Target, an Hpt domain-containing protein from Sinirhodobacter: MIDWDRVTELRAEVGAEEFAEVVDLFLDEVETTLARLGQTPGQLEDELHFLKGSAWNLGFREFGALCQDGERRCVAGQEASVDPAAVRASYARSKQAFMARAAEFLSAA
Starting binder, an antibody Fv with heavy chain H and light chain L: VH: EVQLQESGTELVKPGASVKISCKASGYTSNGGSVHWVKQRPEQGLEWIGYINPRKGTTKYNEKFKVKATLTADQSSSTAYMQLNSLTSEDSAVYFCKRFGVRGGLTEYWGQGTTLTVSS VL: DIELTQSPSSLSASLGGKVTITCKASQDIKGRLGWYQHKPGKGPRLLIHYHNTLEPGIPSRFRGSGSGRDYSFSISNLEGGDIATYYCLQTLSGYTFGGGTKLEIK

Folding the sequences together gives this model.
């Protein structure tokens, strides 16, 4: 569900001091996008593309894969087959798993 | 589209103060820290400090701790840098910078504010 | 207070050539080094973060390498658009720019 090697890599890349802020930025942007997901005609592909990129940066492997599949469906003209509720549910599970271990990464070294 | 817009070019007299602004647009959150950088042709780039608008925390390069004061207004998505007791050494281009996460982790920079201090 | 010594301060090179810029830190910075391109009238542009990771949209002819205190940045297949000043930046403790390298293409 969570790629913890990627989480460790991101922390090393941005530094322990900035990591908490960078995580907060990613989560805030993802949650804002999820709140409006699929509500504006013609925006779903771009919304899923953004969610996929953010998910992979945070190591949300399962959520990212779901967003990638949804993006592919939009490109194929099948956006009606994408279920925004399932996307939100996958994020919620991924966030819960992430936050269960987040404390060991969010403190300064 | 994410954009940082700085206030315009300033021409000021020695001893005065100036307040430079950096307004963010296209961000969907109240955002992370705003960093400030000084650029002089012969001196290159120098980091001044940052402010986290959400937490109110600041950090300064010791060289600028007296010269610069960083503030922010979250309601307008604007960060400010006040420079006091201006001298010719303060003539420079000043940039603001923020992290962004749209399209992956990246940085966004303002266009620069040219400050000229002359008698 | 971490110092960065960037070399050389200026370079002249030919179109299609290759240049290398070095940045030496006063202490081990554990890869926490970025490379920036700066052109007059624009803000600096991050090219490489964490010593060797290309930013999205940056061509692979830009390359970073190094570890510890010693870092290198290279540009292959030089183009006219590469005329700029290049800076390294350490972010391990505080923020320190190198002195910059002005690249000219003859």

Hpt domains pass phosphoryl groups along bacterial signalling pathways. The binder sits on a mostly helical face of this one, with G15 in a loop. Acidic side chains (E13, E18, E21, D24, D28, E29) surround a greasier patch of V22, L25 and F26. At the start, the heavy chain covers the patch and much of the acidic rim, while the light chain sits near A12 to E18. Binder residues carry H: or L: and are numbered sequentially along each chain; unprefixed residues belong to the target.

Structures and binding changes here are a computational model's predictions, not observations. Each mutant is compared with the template, the best design so far.

Trial 1: H:T28W/L:Y50K

Problem: Evaluate H:T28W/L:Y50K, in CDR-H1 and CDR-L2: better binder, worse binder, or equivalent?

Solution: Worse binder, by prediction, so the template stays. In the template, H:T28 hydrogen-bonds to E29 and L:Y50 lies against A12 and E13. The mutant's modelled pose is too uncertain to show what replaces these contacts. Perhaps a bulky indole suits the polar spot by E29 poorly, or lysine misses the tyrosine's ring; the pair can't say which.

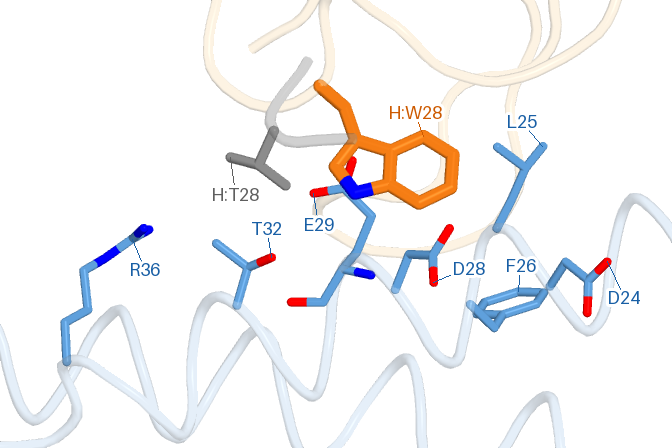
Close-up of H:T28W laid onto the earlier design's pose, old side chain gray, new one orange and target residues blue, including L25, D28 and E29. Here and below, any dashes link polar atoms that lie close in one sampled model; the text counts only contacts that most of the models share.

Trial 2: L:Y50N/L:Y95W

Problem: Claim: the L:Y50N/L:Y95W mutant is a better binder than the template. Agree or disagree?

Solution: Disagree; it is predicted to bind worse, and the template is kept. L:Y50 in CDR-L2 packs against A12 and E13, and L:Y95 in CDR-L3 hydrogen-bonds to E18. The mutant's interface isn't modelled reliably. Asparagine offers less surface than tyrosine, and tryptophan lacks the hydroxyl; either could contribute.

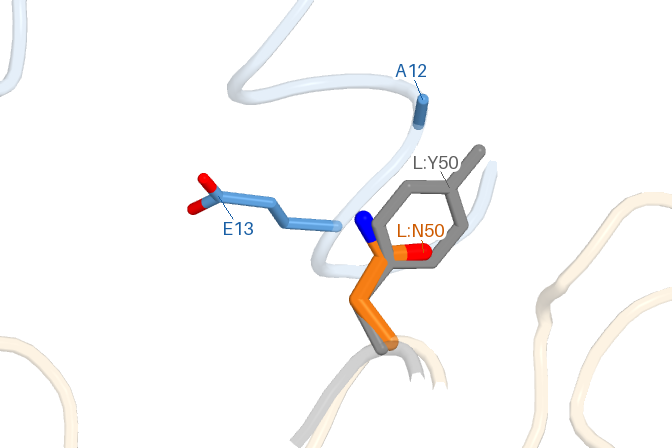
Close-up of L:Y50N with target residues A12 and E13.

Trial 3: H:R102N/L:L92Y

Problem: Does H:R102N/L:L92Y, in CDR-H3 and CDR-L3, leave binding intact?

Solution: Yes, and the model expects it to improve binding, so this mutant becomes the template. That is surprising on paper: H:R102 has a salt bridge with E29 and packs on F50, whereas N102 only grazes F50. L:L92 has slight contact with E17, and Y92 has no lasting contact. The one gain is a hydrogen bond from the backbone of H:G103 to N57. It may help, but the contacts don't fully explain the result, nor which replacement matters.

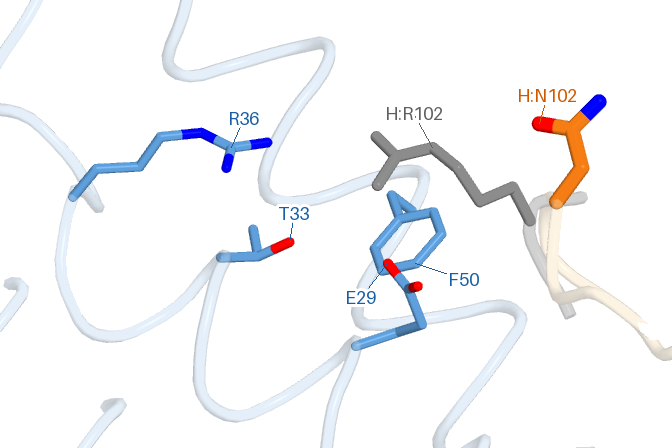
Close-up of H:R102N with target residues including E29 and F50.

Trial 4: H:N52D

Problem: True or false: H:N52D, in CDR-H2, makes the binder a weaker binder of the target.

Solution: False; its predicted binding barely shifts, and the template is unchanged. H:N52 makes only marginal contact with E21 in this template, and D52 makes none that lasts. An acid facing an acid sounds unfavorable, but with so little contact at stake, there is probably little to lose.

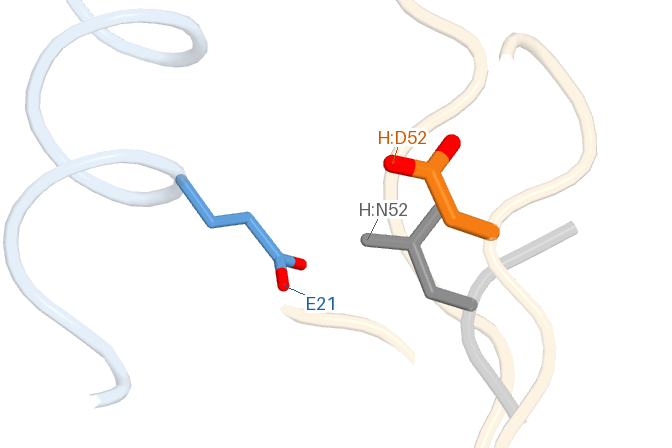
Close-up of H:N52D with target residue E21.

Trial 5: H:N52Y/H:G103N

Problem: State how the H:N52Y/H:G103N substitution alters the interaction between the binder and the target.

Solution: The interaction is greatly diminished in the prediction, and the template stays. H:N52 touches E21 only lightly, while H:G103, in CDR-H3, hydrogen-bonds to N57 through its backbone. No trustworthy pose shows the new side chains. Both replacements add bulk, which may not fit, but the trial doesn't separate them.

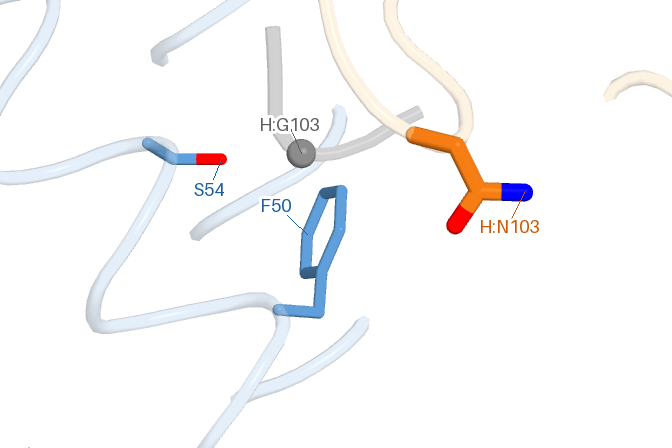
Close-up of H:G103N with target residues F50 and S54.

Trial 6: H:T28I/H:L105V

Problem: Characterise the binding outcome of H:T28I/H:L105V, in CDR-H1 and CDR-H3.

Solution: Severely impaired binding, according to the model; the template carries on. H:T28 hydrogen-bonds to E29 and packs on T32, while H:L105 fills space against V22 and F26. The mutant's contacts can't be read with confidence. Isoleucine can't make threonine's side-chain hydrogen bond, and valine is smaller than leucine, so both losses are plausible causes.

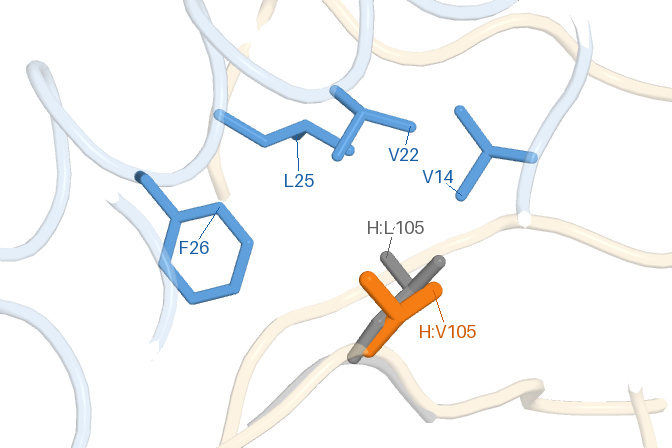
Close-up of H:L105V with target residues V14, V22, L25 and F26.

Trial 7: H:G100H/H:G103S

Problem: Evaluate H:G100H/H:G103S, both in CDR-H3: better binder, worse binder, or equivalent?

Solution: Much worse binder, as computed, and the template holds. H:G100 only brushes L25; H:G103 supplies the backbone hydrogen bond to N57. The model gives no dependable pose for the mutant. Two glycines gain side chains at once, so crowding or lost loop flexibility is a reasonable guess, with no way to assign it to one position.

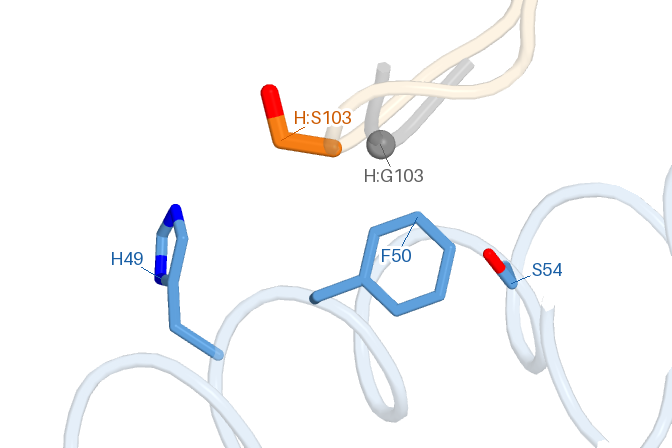
Close-up of H:G103S with target residues H49, F50 and S54.

Trial 8: H:G32A

Problem: Claim: the H:G32A mutant, changed in CDR-H1, is a better binder than the template. Agree or disagree?

Solution: Disagree; it's predicted to be about equal, so the template remains. H:G32 has only slight contact with E21, whereas A32 packs on L25. A methyl group against a leucine is a sensible match, but a small one, which may be why nothing measurable follows in the model.

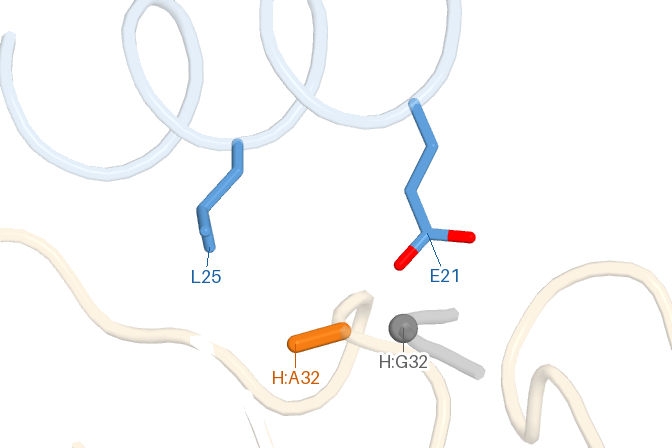
Close-up of H:G32A with target residues E21 and L25.

Trial 9: H:S29N/L:Y95D

Problem: Does H:S29N/L:Y95D, in CDR-H1 and CDR-L3, leave binding intact?

Solution: Yes, essentially untouched in the prediction; the template is retained. H:S29 hydrogen-bonds to D28 and packs on it. N29 loses that bond but packs on both L25 and D28. L:Y95 gives up its hydrogen bond to E18, and D95 finds no stable partner. The new packing may offset the loss, though the pair leaves that open.

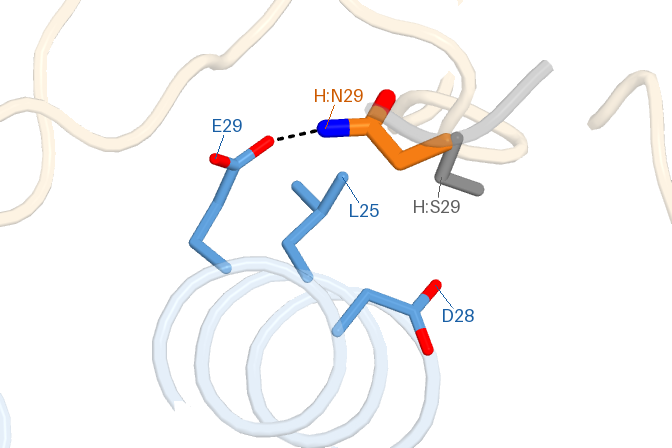
Close-up of H:S29N with target residues L25, D28 and E29.

Trial 10: H:S29K/H:V101I

Problem: True or false: H:S29K/H:V101I makes the binder a weaker binder of the target.

Solution: False; the modelled binding hardly moves, and the template stands. In CDR-H1, K29 trades serine's hydrogen bond to D28 for a salt bridge with the same residue. In CDR-H3, I101 keeps valine's packing on L25, F26, E29 and F50. The contacts are largely conserved, which fits the flat result.

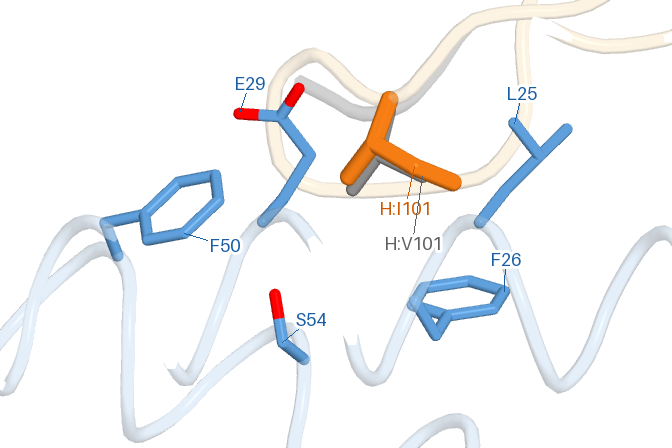
Close-up of H:V101I with target residues including L25, F26, E29 and F50.

Trial 11: L:Y50N/L:Y95H

Problem: State how the L:Y50N/L:Y95H substitution alters the interaction between the binder and the target.

Solution: The interaction is diminished, the model predicts, so the template doesn't change. H95 keeps the hydrogen bond to E18. N50 gains one to the backbone of E13 and still packs there, but loses tyrosine's packing on A12. Away from the replacements, H:T28 no longer packs on T32. The smaller, non-aromatic side chain at L:50 may cost more than its new bond returns.

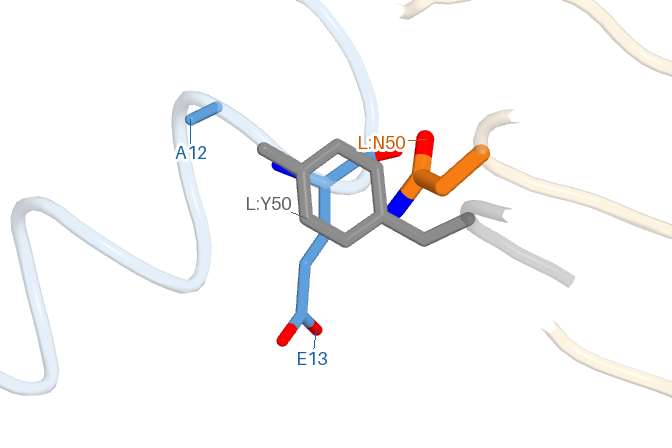
Close-up of L:Y50N with target residues A12 and E13.

Trial 12: H:E107H

Problem: Characterise the binding outcome of H:E107H, in CDR-H3.

Solution: Impaired binding, by prediction, and the template is kept. Neither E107 nor H107 has a lasting contact with the target. Elsewhere, H:F99 begins packing on E18 and H:S29 stops packing on D28. These shifts don't account for the result.

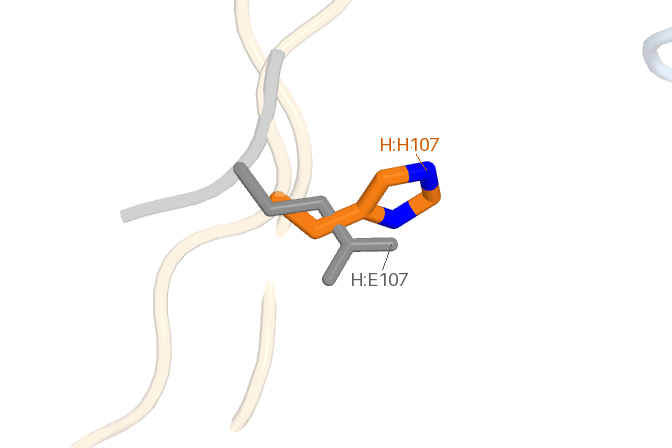
Close-up of H:E107H, with no target residue close enough to be drawn.

Trial 13: H:R54G

Problem: Evaluate H:R54G, in CDR-H2: better binder, worse binder, or equivalent?

Solution: Equivalent, in the model's estimate, so the template is unchanged. H:R54 has a salt bridge with D24; G54 has no side chain to replace it, and H:T28 also loses its packing on T32. Perhaps the salt bridge is exposed enough to water to contribute little here.

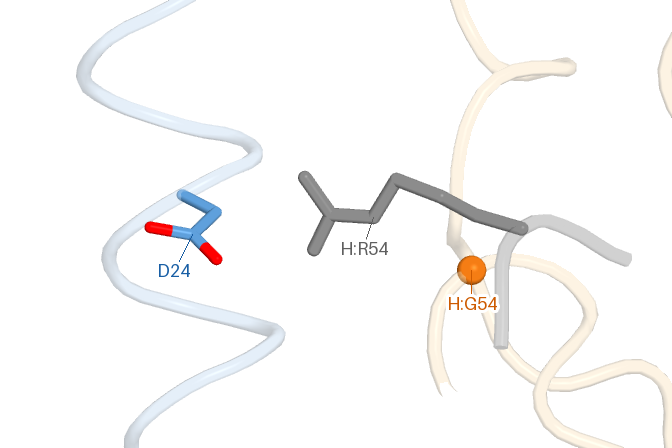
Close-up of H:R54G with target residue D24.

Trial 14: H:S29M/L:Y50D

Problem: Claim: the H:S29M/L:Y50D mutant is a better binder than the template. Agree or disagree?

Solution: Disagree; it is expected to bind far worse, and the template survives. H:S29 hydrogen-bonds to D28 and packs on it, and L:Y50 packs on A12 and E13. The mutant's pose is unreliable. Methionine can't replace serine's hydrogen bond, and aspartate brings negative charge toward E13; the blame can't be divided.

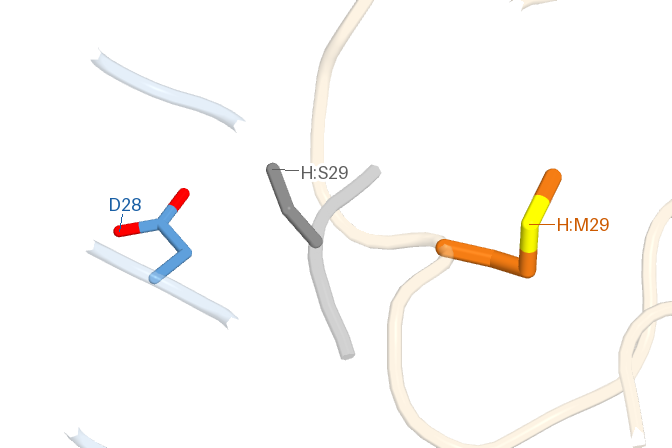
Close-up of H:S29M laid onto the earlier design's pose, with target residue D28.

Trial 15: L:Y95F

Problem: Does L:Y95F, in CDR-L3, leave binding intact?

Solution: No, it badly impairs predicted binding, and the template stays in place. This replacement stands alone: it removes only tyrosine's hydroxyl, and with it the means to hydrogen-bond to E18. The pose becomes uncertain. Trial 9's mutant also loses that bond without a penalty, so the trouble may be a wholly nonpolar ring beside a charged residue.

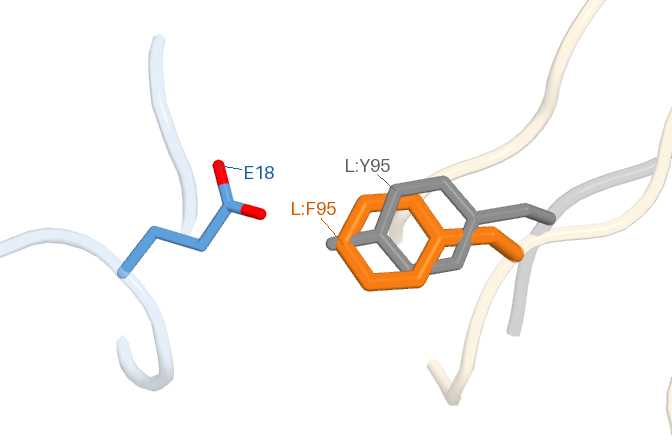
Close-up of L:Y95F with target residue E18.

Trial 16: L:R32Y

Problem: True or false: L:R32Y, in CDR-L1, makes the binder a weaker binder of the target.

Solution: False; it is predicted to become a stronger binder, and it is the new template. R32 packs on G15. Y32 packs on R11, G15 and A16 and hydrogen-bonds to R11. Swapping arginine for tyrosine plausibly removes a like charge near R11 and adds an aromatic surface.

The binder also shifts on the target. H:H35 now hydrogen-bonds to E18 and H:Y50 to E17, with H:K59 packing on E17, while H:T28 and H:S29 lose their contacts with E29, T32 and D28.

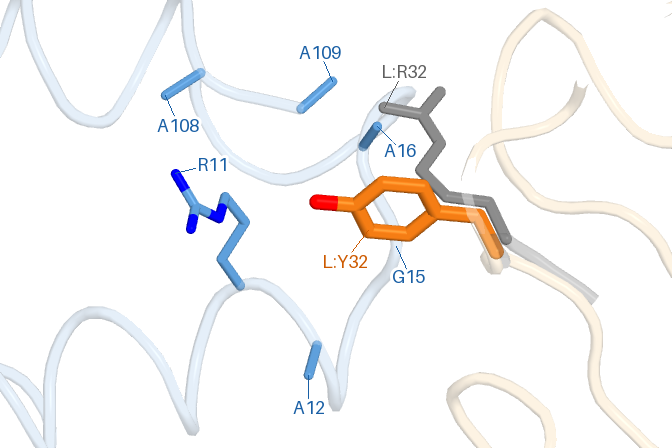
Close-up of L:R32Y, the old binder laid onto the new pose, with target residues including R11, A12, G15 and A16.

Trial 17: H:G32A

Problem: State how the H:G32A substitution, retried in the shifted pose, alters the interaction between the binder and the target.

Solution: It leaves the interaction unaltered, as far as the model can tell, and the template stays. G32 skims E21 and L25; A32 skims only L25. The backbone hydrogen bond from H:S33 to E21 disappears, seemingly at little cost.

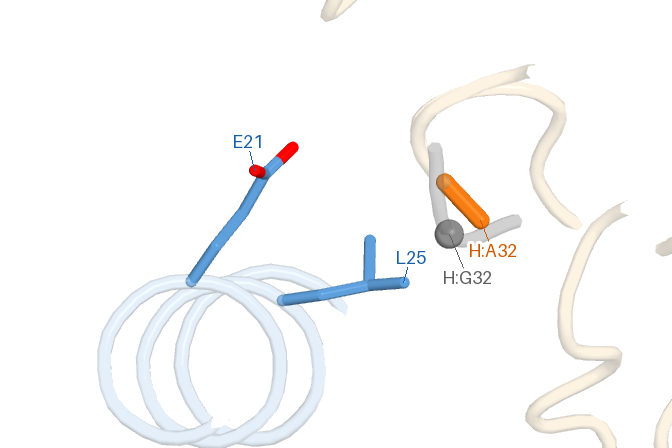
Close-up of H:G32A with target residues E21 and L25.

Trial 18: H:G104E/L:T53K

Problem: Characterise the binding outcome of H:G104E/L:T53K, in CDR-H3 and CDR-L2.

Solution: Greatly improved binding, the model predicts, and this mutant becomes the template. E104, like G104, only grazes F26 and N57. L:T53 has no lasting contact, but K53 packs on E9, where opposite charges should be welcome. H:S33 moves its hydrogen bonds from E21 to E18, H:K55 forms a salt bridge with E21, and H:F99 stops packing on E18. The lysine has the clearer rationale, but the two replacements aren't separated.

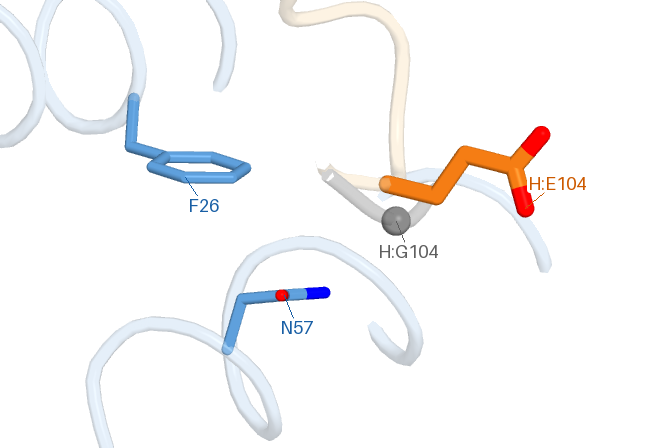
Close-up of H:G104E with target residues F26 and N57.

The final design

The overall best is the trial 18 mutant, which carries H:R102N/L:L92Y, L:R32Y and H:G104E/L:T53K. Its predicted binding is far better than the starting design's, and its modelled interface is confident.

Final binder, heavy and light chains: VH: EVQLQESGTELVKPGASVKISCKASGYTSNGGSVHWVKQRPEQGLEWIGYINPRKGTTKYNEKFKVKATLTADQSSSTAYMQLNSLTSEDSAVYFCKRFGVNGELTEYWGQGTTLTVSS VL: DIELTQSPSSLSASLGGKVTITCKASQDIKGYLGWYQHKPGKGPRLLIHYHNKLEPGIPSRFRGSGSGRDYSFSISNLEGGDIATYYCLQTYSGYTFGGGTKLEIK

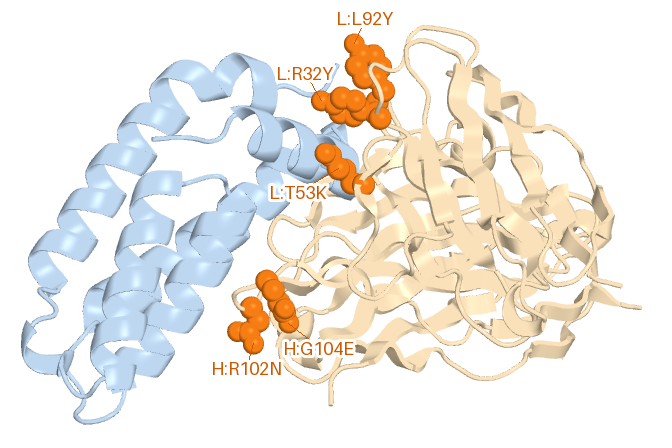
The whole final complex, target pale blue and binder pale orange, with side chains that differ from the start shown as orange spheres.

What this target wants from a binder

The predictions favor a greasy heavy-chain center. H:F99, H:V101 and H:L105 cover V14, L25 and F26. Isoleucine is tolerated at H:101 alongside H:S29K; valine at H:105 appears only in a failing pair, so leucine is the safer choice.

Around that center, polar and basic side chains suit the acids: H:S33 and H:H35 at E18, H:Y50 and H:K59 at E17, H:R54 and H:K55 at E21. Charge alone is no guarantee, though. Removing H:R54 costs little in an earlier pose, and adding H:S29K gains little.

On the light chain, the predictions favor tyrosine at L:32 beside R11, and probably lysine at L:53 beside E9. Keep tyrosine at L:50, since asparagine, lysine and aspartate all appear in weaker mutants, though always with a partner. At L:95, avoid phenylalanine; tyrosine is the safest choice.

Finally, keep glycine at H:103, whose backbone bonds to E29 and S54 in the final model: both replacements there sit in much weaker pairs. Leave H:E107 alone too, even though the contacts don't show why it matters.